Side-chain variants of a minibinder against an Enterobacterales DNA base-flipping protein

This site on the DNA base-flipping protein from Enterobacterales poses a problem of mixed chemistry. A helix presents aromatic, aliphatic and polar side chains close together, and the neighbouring loops add prolines and charged groups. A binder has to cover the nonpolar surface while leaving polar groups either paired or in water.

The target sequence is: MDSYDSSPEPLPDTFPVRVWQIVASIPEGYVTTYGDVARLAGSPRAARQVGGVLRRLPEGSTLPWHRVVNRHGAISLTGPDLQRQRQALLSEGVQVSGSGKIDMQKYRWIY

The starting design, an 86-residue minibinder that meets the site with four strands and several loops, is: GPLDLDDLFSYVGVYRDLETGQPMYVLVRRRRDRIFIFIVDPDDPDALLDFFSIPLDDEAAFRAILARYGVPAARIDELWAAVQAQ

Predicted starting complex, target first:
């Protein structure tokens, strides 16, 4: 009989884990940037790597990756993907232009 | 700092998903009025398999999610108490 040991193991303190926790913390109605997430994760120059972590999320993930935008305050996706992220933000009360621009003075997460 | 990851309660255990039998890391963290539950592949800790965010007062959801992933009831009691005590 094989039973799993339920004893605690050390928390894996990896960059993806830090990114997930930061993104999970972004409240509904707010956004932040890839660069802000990287800085909060302790790796201020790793904005590109934040994008990589979020692209690896499984389909249907409820982690609010849609609340992360580029340094210009814009959705970096195009076409139907831009519209999907835009609709998710609109449903949360974040105003988003047809081209995916957001007024960061109004909607940027103050943590 | 304003998002102090070092001060957040975290618990990591390896349990089996009751539906698939697959071993999973289960991480539980509280931030303010939310409980986050991260389900991570123990063979690829960069792979987030599932994520839940629930209200701090939603004990029923907390128990249902952890029970689905094979966390024993006694352990769920401990985790619930720890999360509430933060």
């Amino acid at each position: 009989m094989d039973s799993y040991d339920s004893s605690p193991e050390p928390l894996p303190d990896t960059f993806p884990v830090r990114v997930w926790q930061i993104v999970a913390s972004i409240p509904e109605g707010y956004v932040t940037t890839y660069g802000d997430v990287a800085r909060l994760a302790g790796s201020p120059r790793a904005a590109r790597q934040v994008g990589g972590v979020l692209r690896r999320l499984p389909e249907g993930s409820t982690l609010p990756w849609h609340r992360v935008v580029n340094r210009h305050g814009a959705i970096s996706l195009t076409g139907p993907d831009l519209q999907r992220q835009r609709q998710a933000l609109l449903s949360e009360g974040v105003q988003v232009s047809g081209s995916g621009k957001i007024d960061m003075q109004k909607y940027r997460w103050i943590y | 700092g304003p998002l102090d990851l070092d001060d957040l309660f975290s618990y990591v255990g390896v349990y089996r998903d009751l539906e698939t039998g697959q071993p999973m890391y289960v991480l539980v963290r509280r931030r303010r009025d939310r409980i986050f539950i991260f389900i991570v592949d123990p063979d690829d800790p960069d792979a987030l398999l599932d994520f839940f965010s629930i209200p701090l007062d939603d004990e029923a959801a907390f128990r249902a999610i952890l029970a689905r992933y094979g966390v024993p009831a006694a352990r769920i009691d401990e985790l619930w108490a720890a999360v509430q005590a933060q």

All structures here are computed, and each outcome is an assessment of the modelled interface rather than a measurement. Each step makes one mutation in the working design, the best variant so far, and is compared with it.

Step 1 makes F38L, which the calculation strongly disfavors. On the binder's third strand, F38 lies against W20 and Q21 of the target helix, and with leucine there the binder can no longer be placed reliably. Leucine is still hydrophobic, so the loss probably reflects its smaller size or lack of a flat ring. F38 stays.

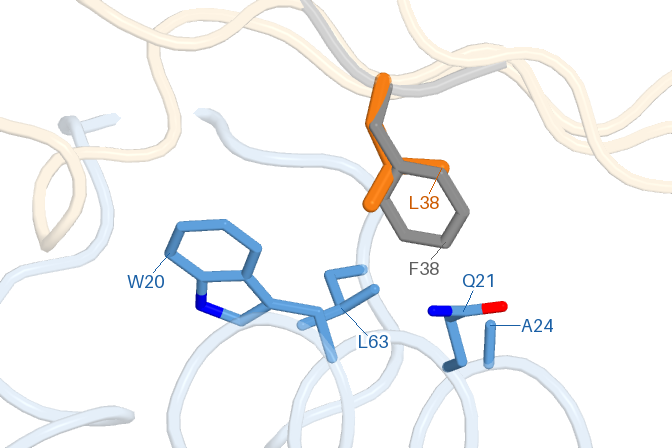
F38L is shown with the old side chain in gray, the new one in orange, and target W20, Q21, A24 and L63 in blue. Each close-up shows one of several predicted models, with close polar atoms joined by dashes; the text goes by what most predictions agree on, which may be fewer bonds.

In step 2, F36V sharply reduces predicted binding. F36, on the same strand, covers target A24 and S25, whereas the valine variant gives no trustworthy model of the complex. These target residues are small, and a short, branched side chain may be unable to reach them. The mutation is dropped.

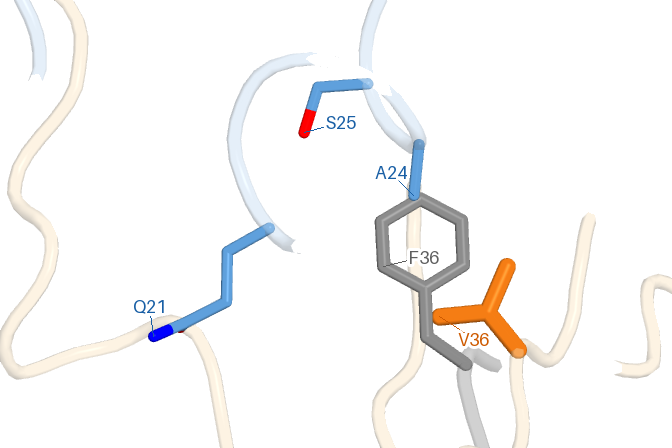
F36V is shown with target Q21, A24 and S25.

Step 3, Y11W, leaves predicted binding essentially unchanged. The first-strand tyrosine hydrogen-bonds to the backbone of target S6 and rests against target P8. Tryptophan gives up the bond, keeps P8 and reaches target Y4, while binder R16 loses its own contact with Y4. The gains and losses may cancel, and Y11 is retained.

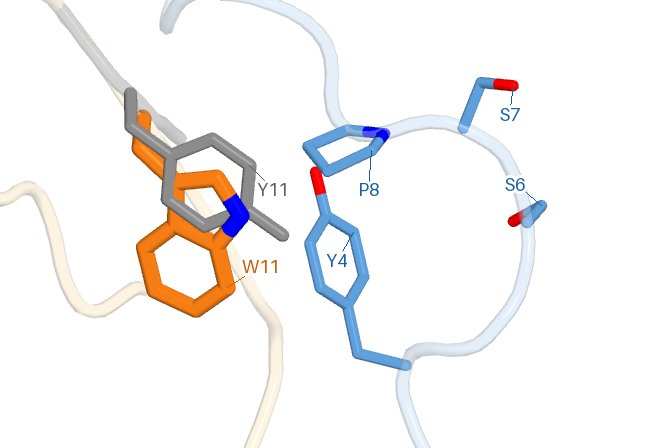
Y11W appears beside target Y4, S6, S7 and P8.

Step 4 introduces L48Y, which is predicted to destabilize the complex severely. This loop leucine fits against target W20 and L57, and with tyrosine the binding arrangement becomes uncertain. A longer, rigid side chain ending in a hydroxyl plausibly does not fit that nonpolar space. L48 stays.

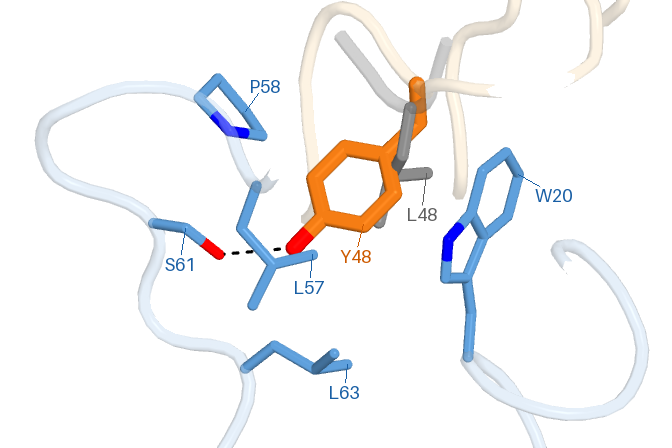
L48Y is drawn with target W20, L57, P58, S61 and L63.

F38H, in step 5, is heavily disfavored by the calculation. The phenylalanine's contacts with target W20 and Q21 give way to a complex that cannot be modelled with confidence. Histidine is flat and aromatic but smaller and more polar, which suggests that a ring alone is not enough here. F38 is kept.

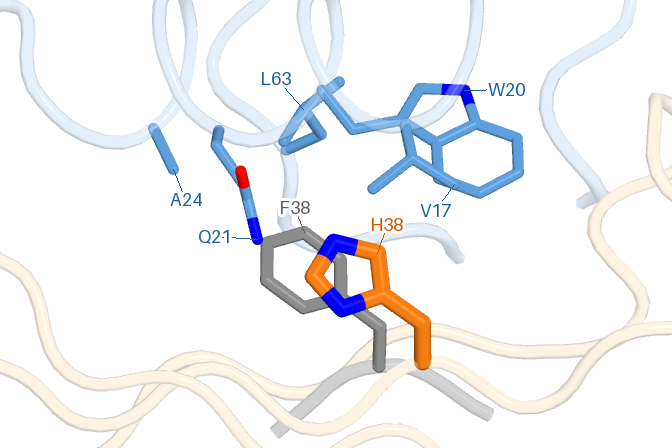
F38H is shown among target V17, W20, Q21, A24 and L63.

With D44S in step 6, predicted binding is about the same. The loop aspartate forms a salt bridge with target R56, while serine makes no consistent contact. Elsewhere, binder F38 gains target A24 and binder R16 loses target Y4. The salt bridge appears to contribute little, perhaps because water competes for both charges. The working design keeps D44.

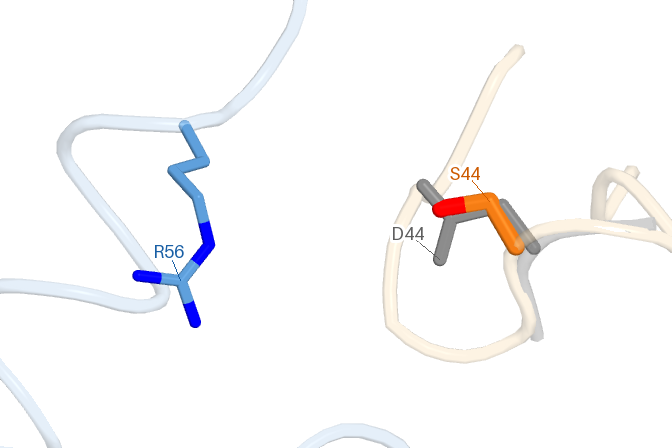
D44S is shown with target R56.

Step 7 makes A47R, and predicted binding improves. Both alanine and arginine at this loop position only graze target W20 and R56, so the contacts do not explain the gain. A47R is carried into the working design.

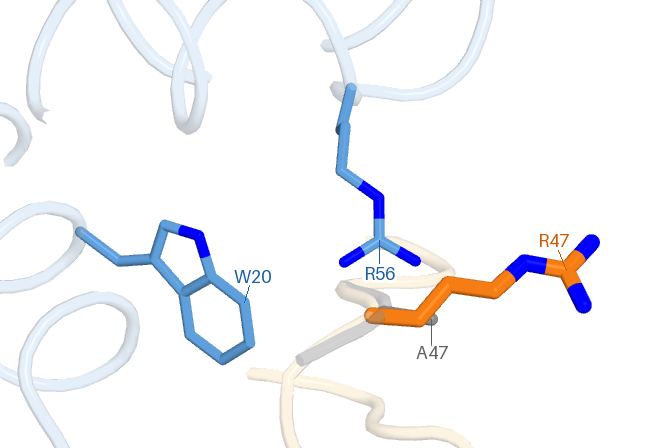
A47R appears with target W20 and R56.

In step 8, P45Y is neutral in the calculation. The loop proline sits at the fringe of target L11, P12, V17 and W20, and tyrosine makes a firmer contact with P12. That contact may be offset by the loss of proline's restraint on the loop. P45 remains.

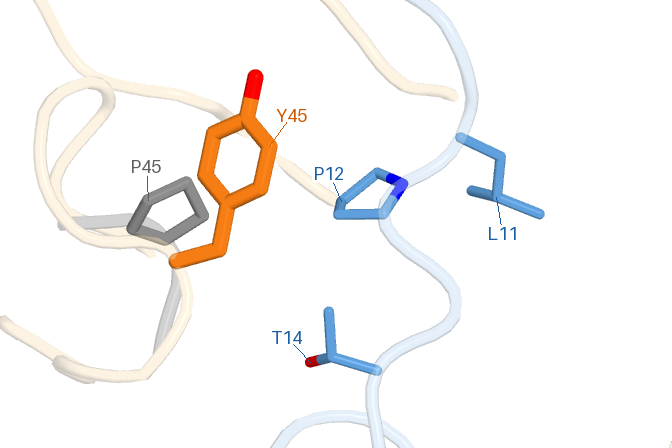
P45Y is drawn beside target L11, P12 and T14.

Step 9, Y25F, has no appreciable effect on predicted binding. Either ring on the second strand lies against target L11, so the hydroxyl seems to matter little in this setting. Y25 is retained.

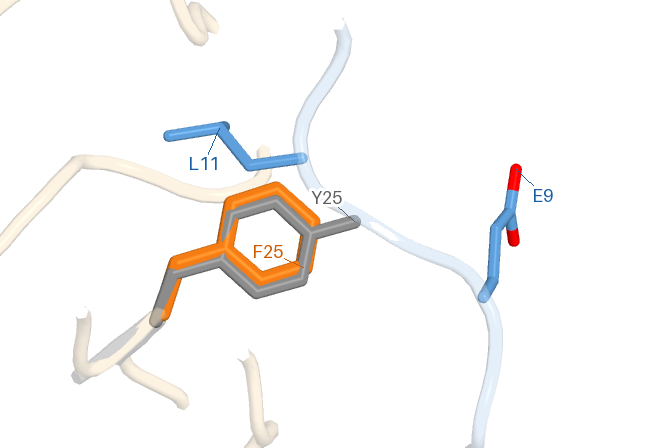
Y25F is shown with target E9 and L11.

Step 10 introduces V40I, which is predicted to stabilize the complex. The third-strand valine contacts target L11 and W20. Isoleucine holds only W20 in this model, and binder Y25 also loses L11. The extra methylene may improve the fit against the tryptophan while keeping the branching that suits a strand, although the contacts alone do not show why the design gains. V40I joins A47R in the working design.

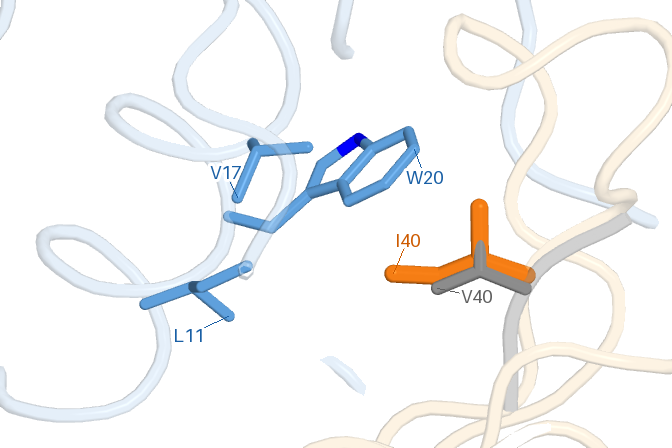
V40I is drawn with target L11, V17 and W20.

In step 11, F38Q greatly reduces predicted binding. F38 now touches target W20, Q21 and A24, and the glutamine variant has no dependable placement on the target. Together with leucine and histidine, this flexible, polar replacement points to a need for both the size and the nonpolar face of the phenyl ring. F38 stays.

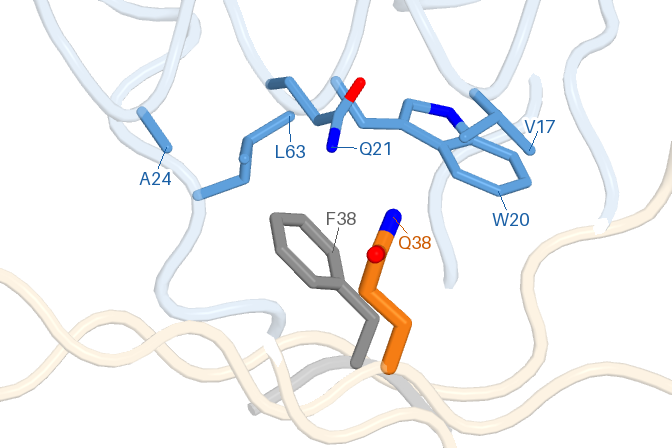
F38Q appears among target V17, W20, Q21, A24 and L63.

The calculation disfavors R47E in step 12. Arginine only brushes target W20, glutamate only brushes target W20 and R56, and binder R16 picks up target Y4. Arginine thus outranks both alanine and glutamate, which may reflect a preference for positive charge or for length. The contacts leave this unexplained, since simple pairing with target R56 would favor glutamate. R47 is kept.

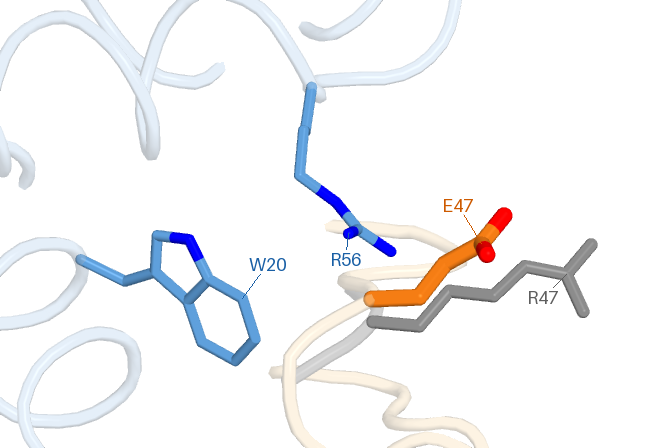
R47E is shown with target W20 and R56.

Step 13 makes L3M, with predicted binding effectively unchanged. In the binder's N-terminal loop, leucine contacts target I22 and L40. Methionine keeps both, adds target W109 and Y111, and forms a backbone-to-backbone hydrogen bond with L40, while binder P2 gains target G42. The cost of ordering a flexible side chain near the chain end may absorb the benefit of these contacts. L3 remains.

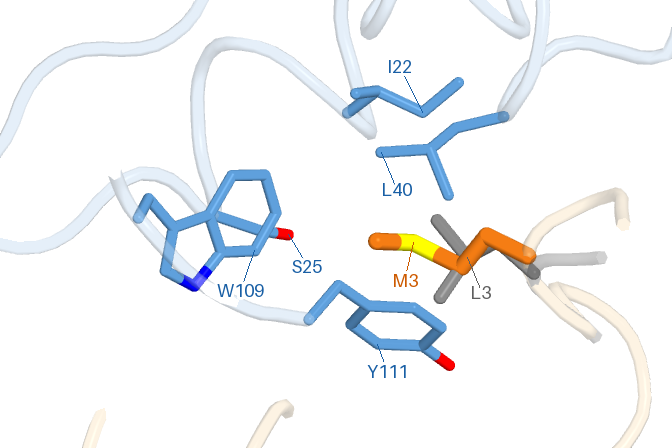
L3M is drawn with target I22, S25, L40, W109 and Y111.

F36M, in step 14, is predicted to destabilize the complex. Phenylalanine spans target A24 and S25, whereas methionine holds only A24. The penalty is milder than with valine, consistent with a longer side chain recovering some of the ring's reach but not its breadth. The working design keeps F36.

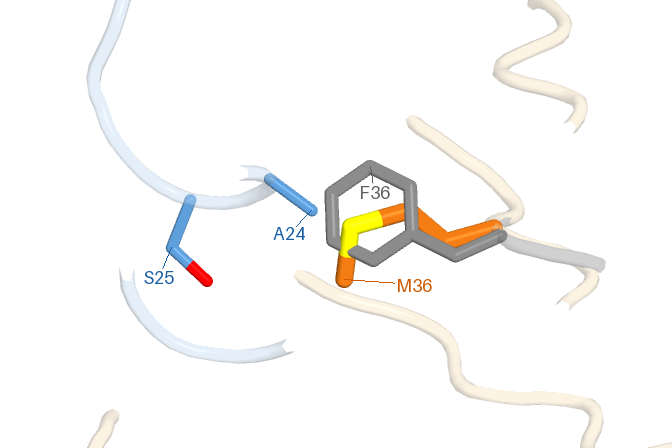
F36M appears beside target A24 and S25.

Step 15, R31Y, is favored by the calculation. Both side chains rest against target S25 from the second strand, and binder L5 gains a contact with target I22. A rigid ring may cover this part of the helix better than a flexible, charged chain, though the direct partner is the same. R31Y is carried forward.

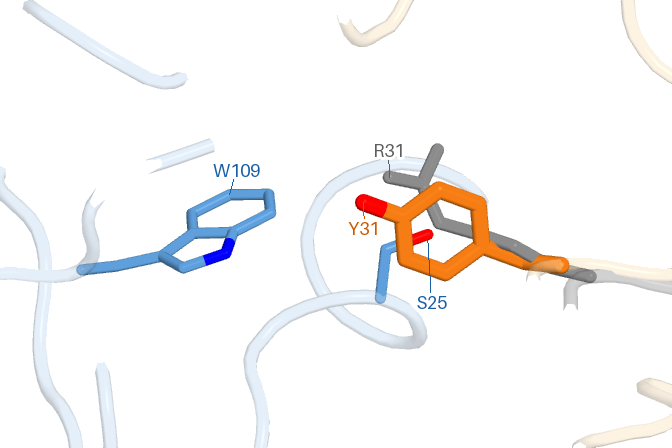
R31Y is shown with target S25 and W109.

In step 16, M24V leaves predicted binding where it was. Neither residue at this second-strand position makes a lasting contact with the target, which probably accounts for the indifference. M24 stays.

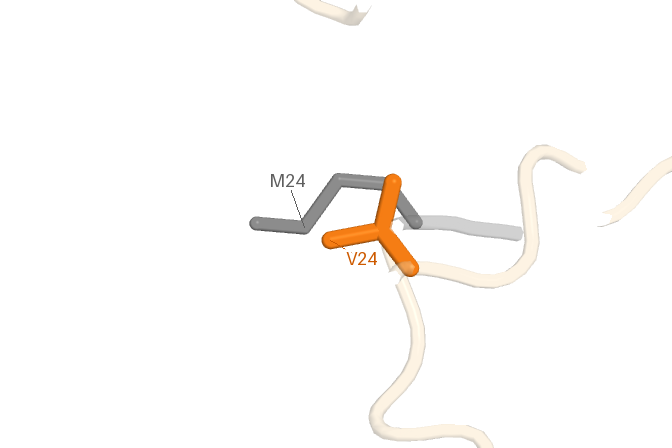
M24V is shown with no target residue near enough to be drawn.

Step 17 makes L5I, which the calculation neither favors nor disfavors. The loop leucine touches target R18, Q21 and I22. Isoleucine keeps R18 and I22, and binder R16 gains target Y4. The two isomers seem to offer similar nonpolar cover here, and L5 is retained.

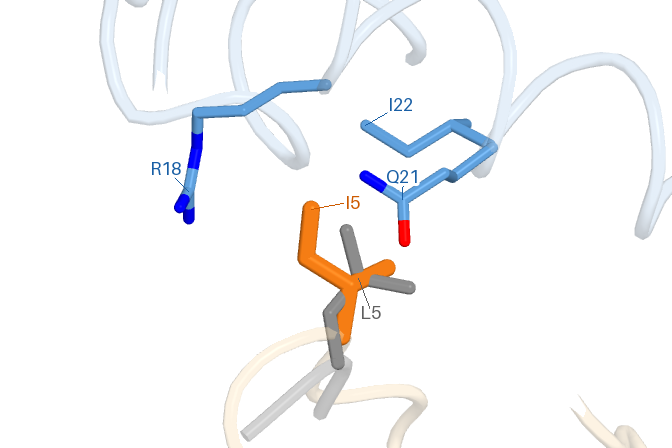
L5I is drawn with target R18, Q21 and I22.

With P42R in step 18, predicted binding is improved. The loop proline has no regular partner on the target, whereas arginine forms a salt bridge with target E9. Binder V14 and Y25 also come into contact with E9, while binder V12 loses target P12. The new charge pair probably helps hold the target's N-terminal loop against the sheet. P42R enters the working design.

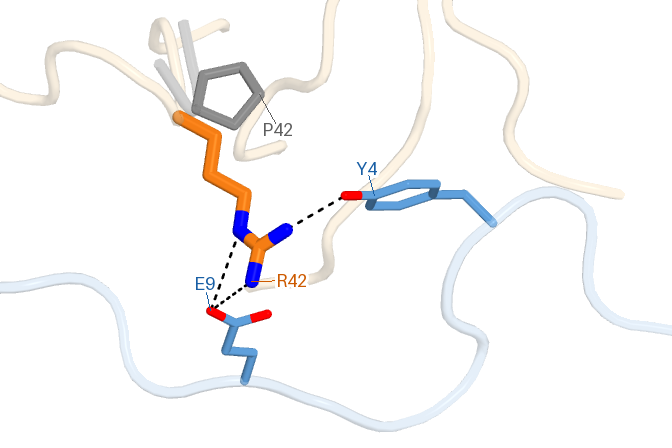
P42R appears with target Y4 and E9.

The best design overall carries R31Y, V40I, P42R and A47R. The calculation ranks it far above the start, and its interface is predicted with confidence.

Its sequence is: GPLDLDDLFSYVGVYRDLETGQPMYVLVRRYRDRIFIFIIDRDDPDRLLDFFSIPLDDEAAFRAILARYGVPAARIDELWAAVQAQ

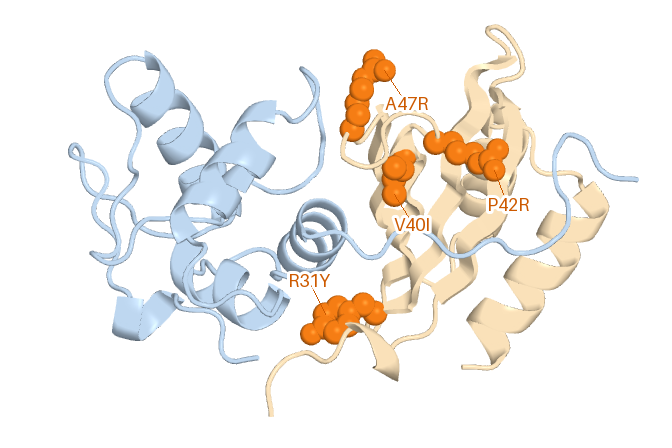
The whole final complex is shown with the target in pale blue, the binder in pale orange, and the side chains that differ from the start as orange spheres.

Against this target, the predictions favor a closely fitted nonpolar surface over the helix from W20 to S25. Binder F38 covers target W20, Q21 and A24, and binder F36 covers target A24 and S25. Both positions prefer phenylalanine to every replacement tried. Beside target W20, isoleucine is favored over valine at binder position 40, and leucine strongly over tyrosine at 48. Binder F51 contacts target A24, T62 and L63, and binder R29 hydrogen-bonds to target Q21, but neither is varied, so their importance is untested.

Around that centre, the predictions favor tyrosine at binder position 31 against target S25, arginine at 42 to pair with target E9, and arginine at 47 for reasons the contacts do not reveal. Binder positions 3, 5, 11, 24, 25, 44 and 45 each tolerate the one mutation tried, and extra contacts there need not improve predicted binding. The changes to avoid, by these predictions, are smaller or more polar side chains at 36 and 38, a bulky ring at 48, and glutamate at 47.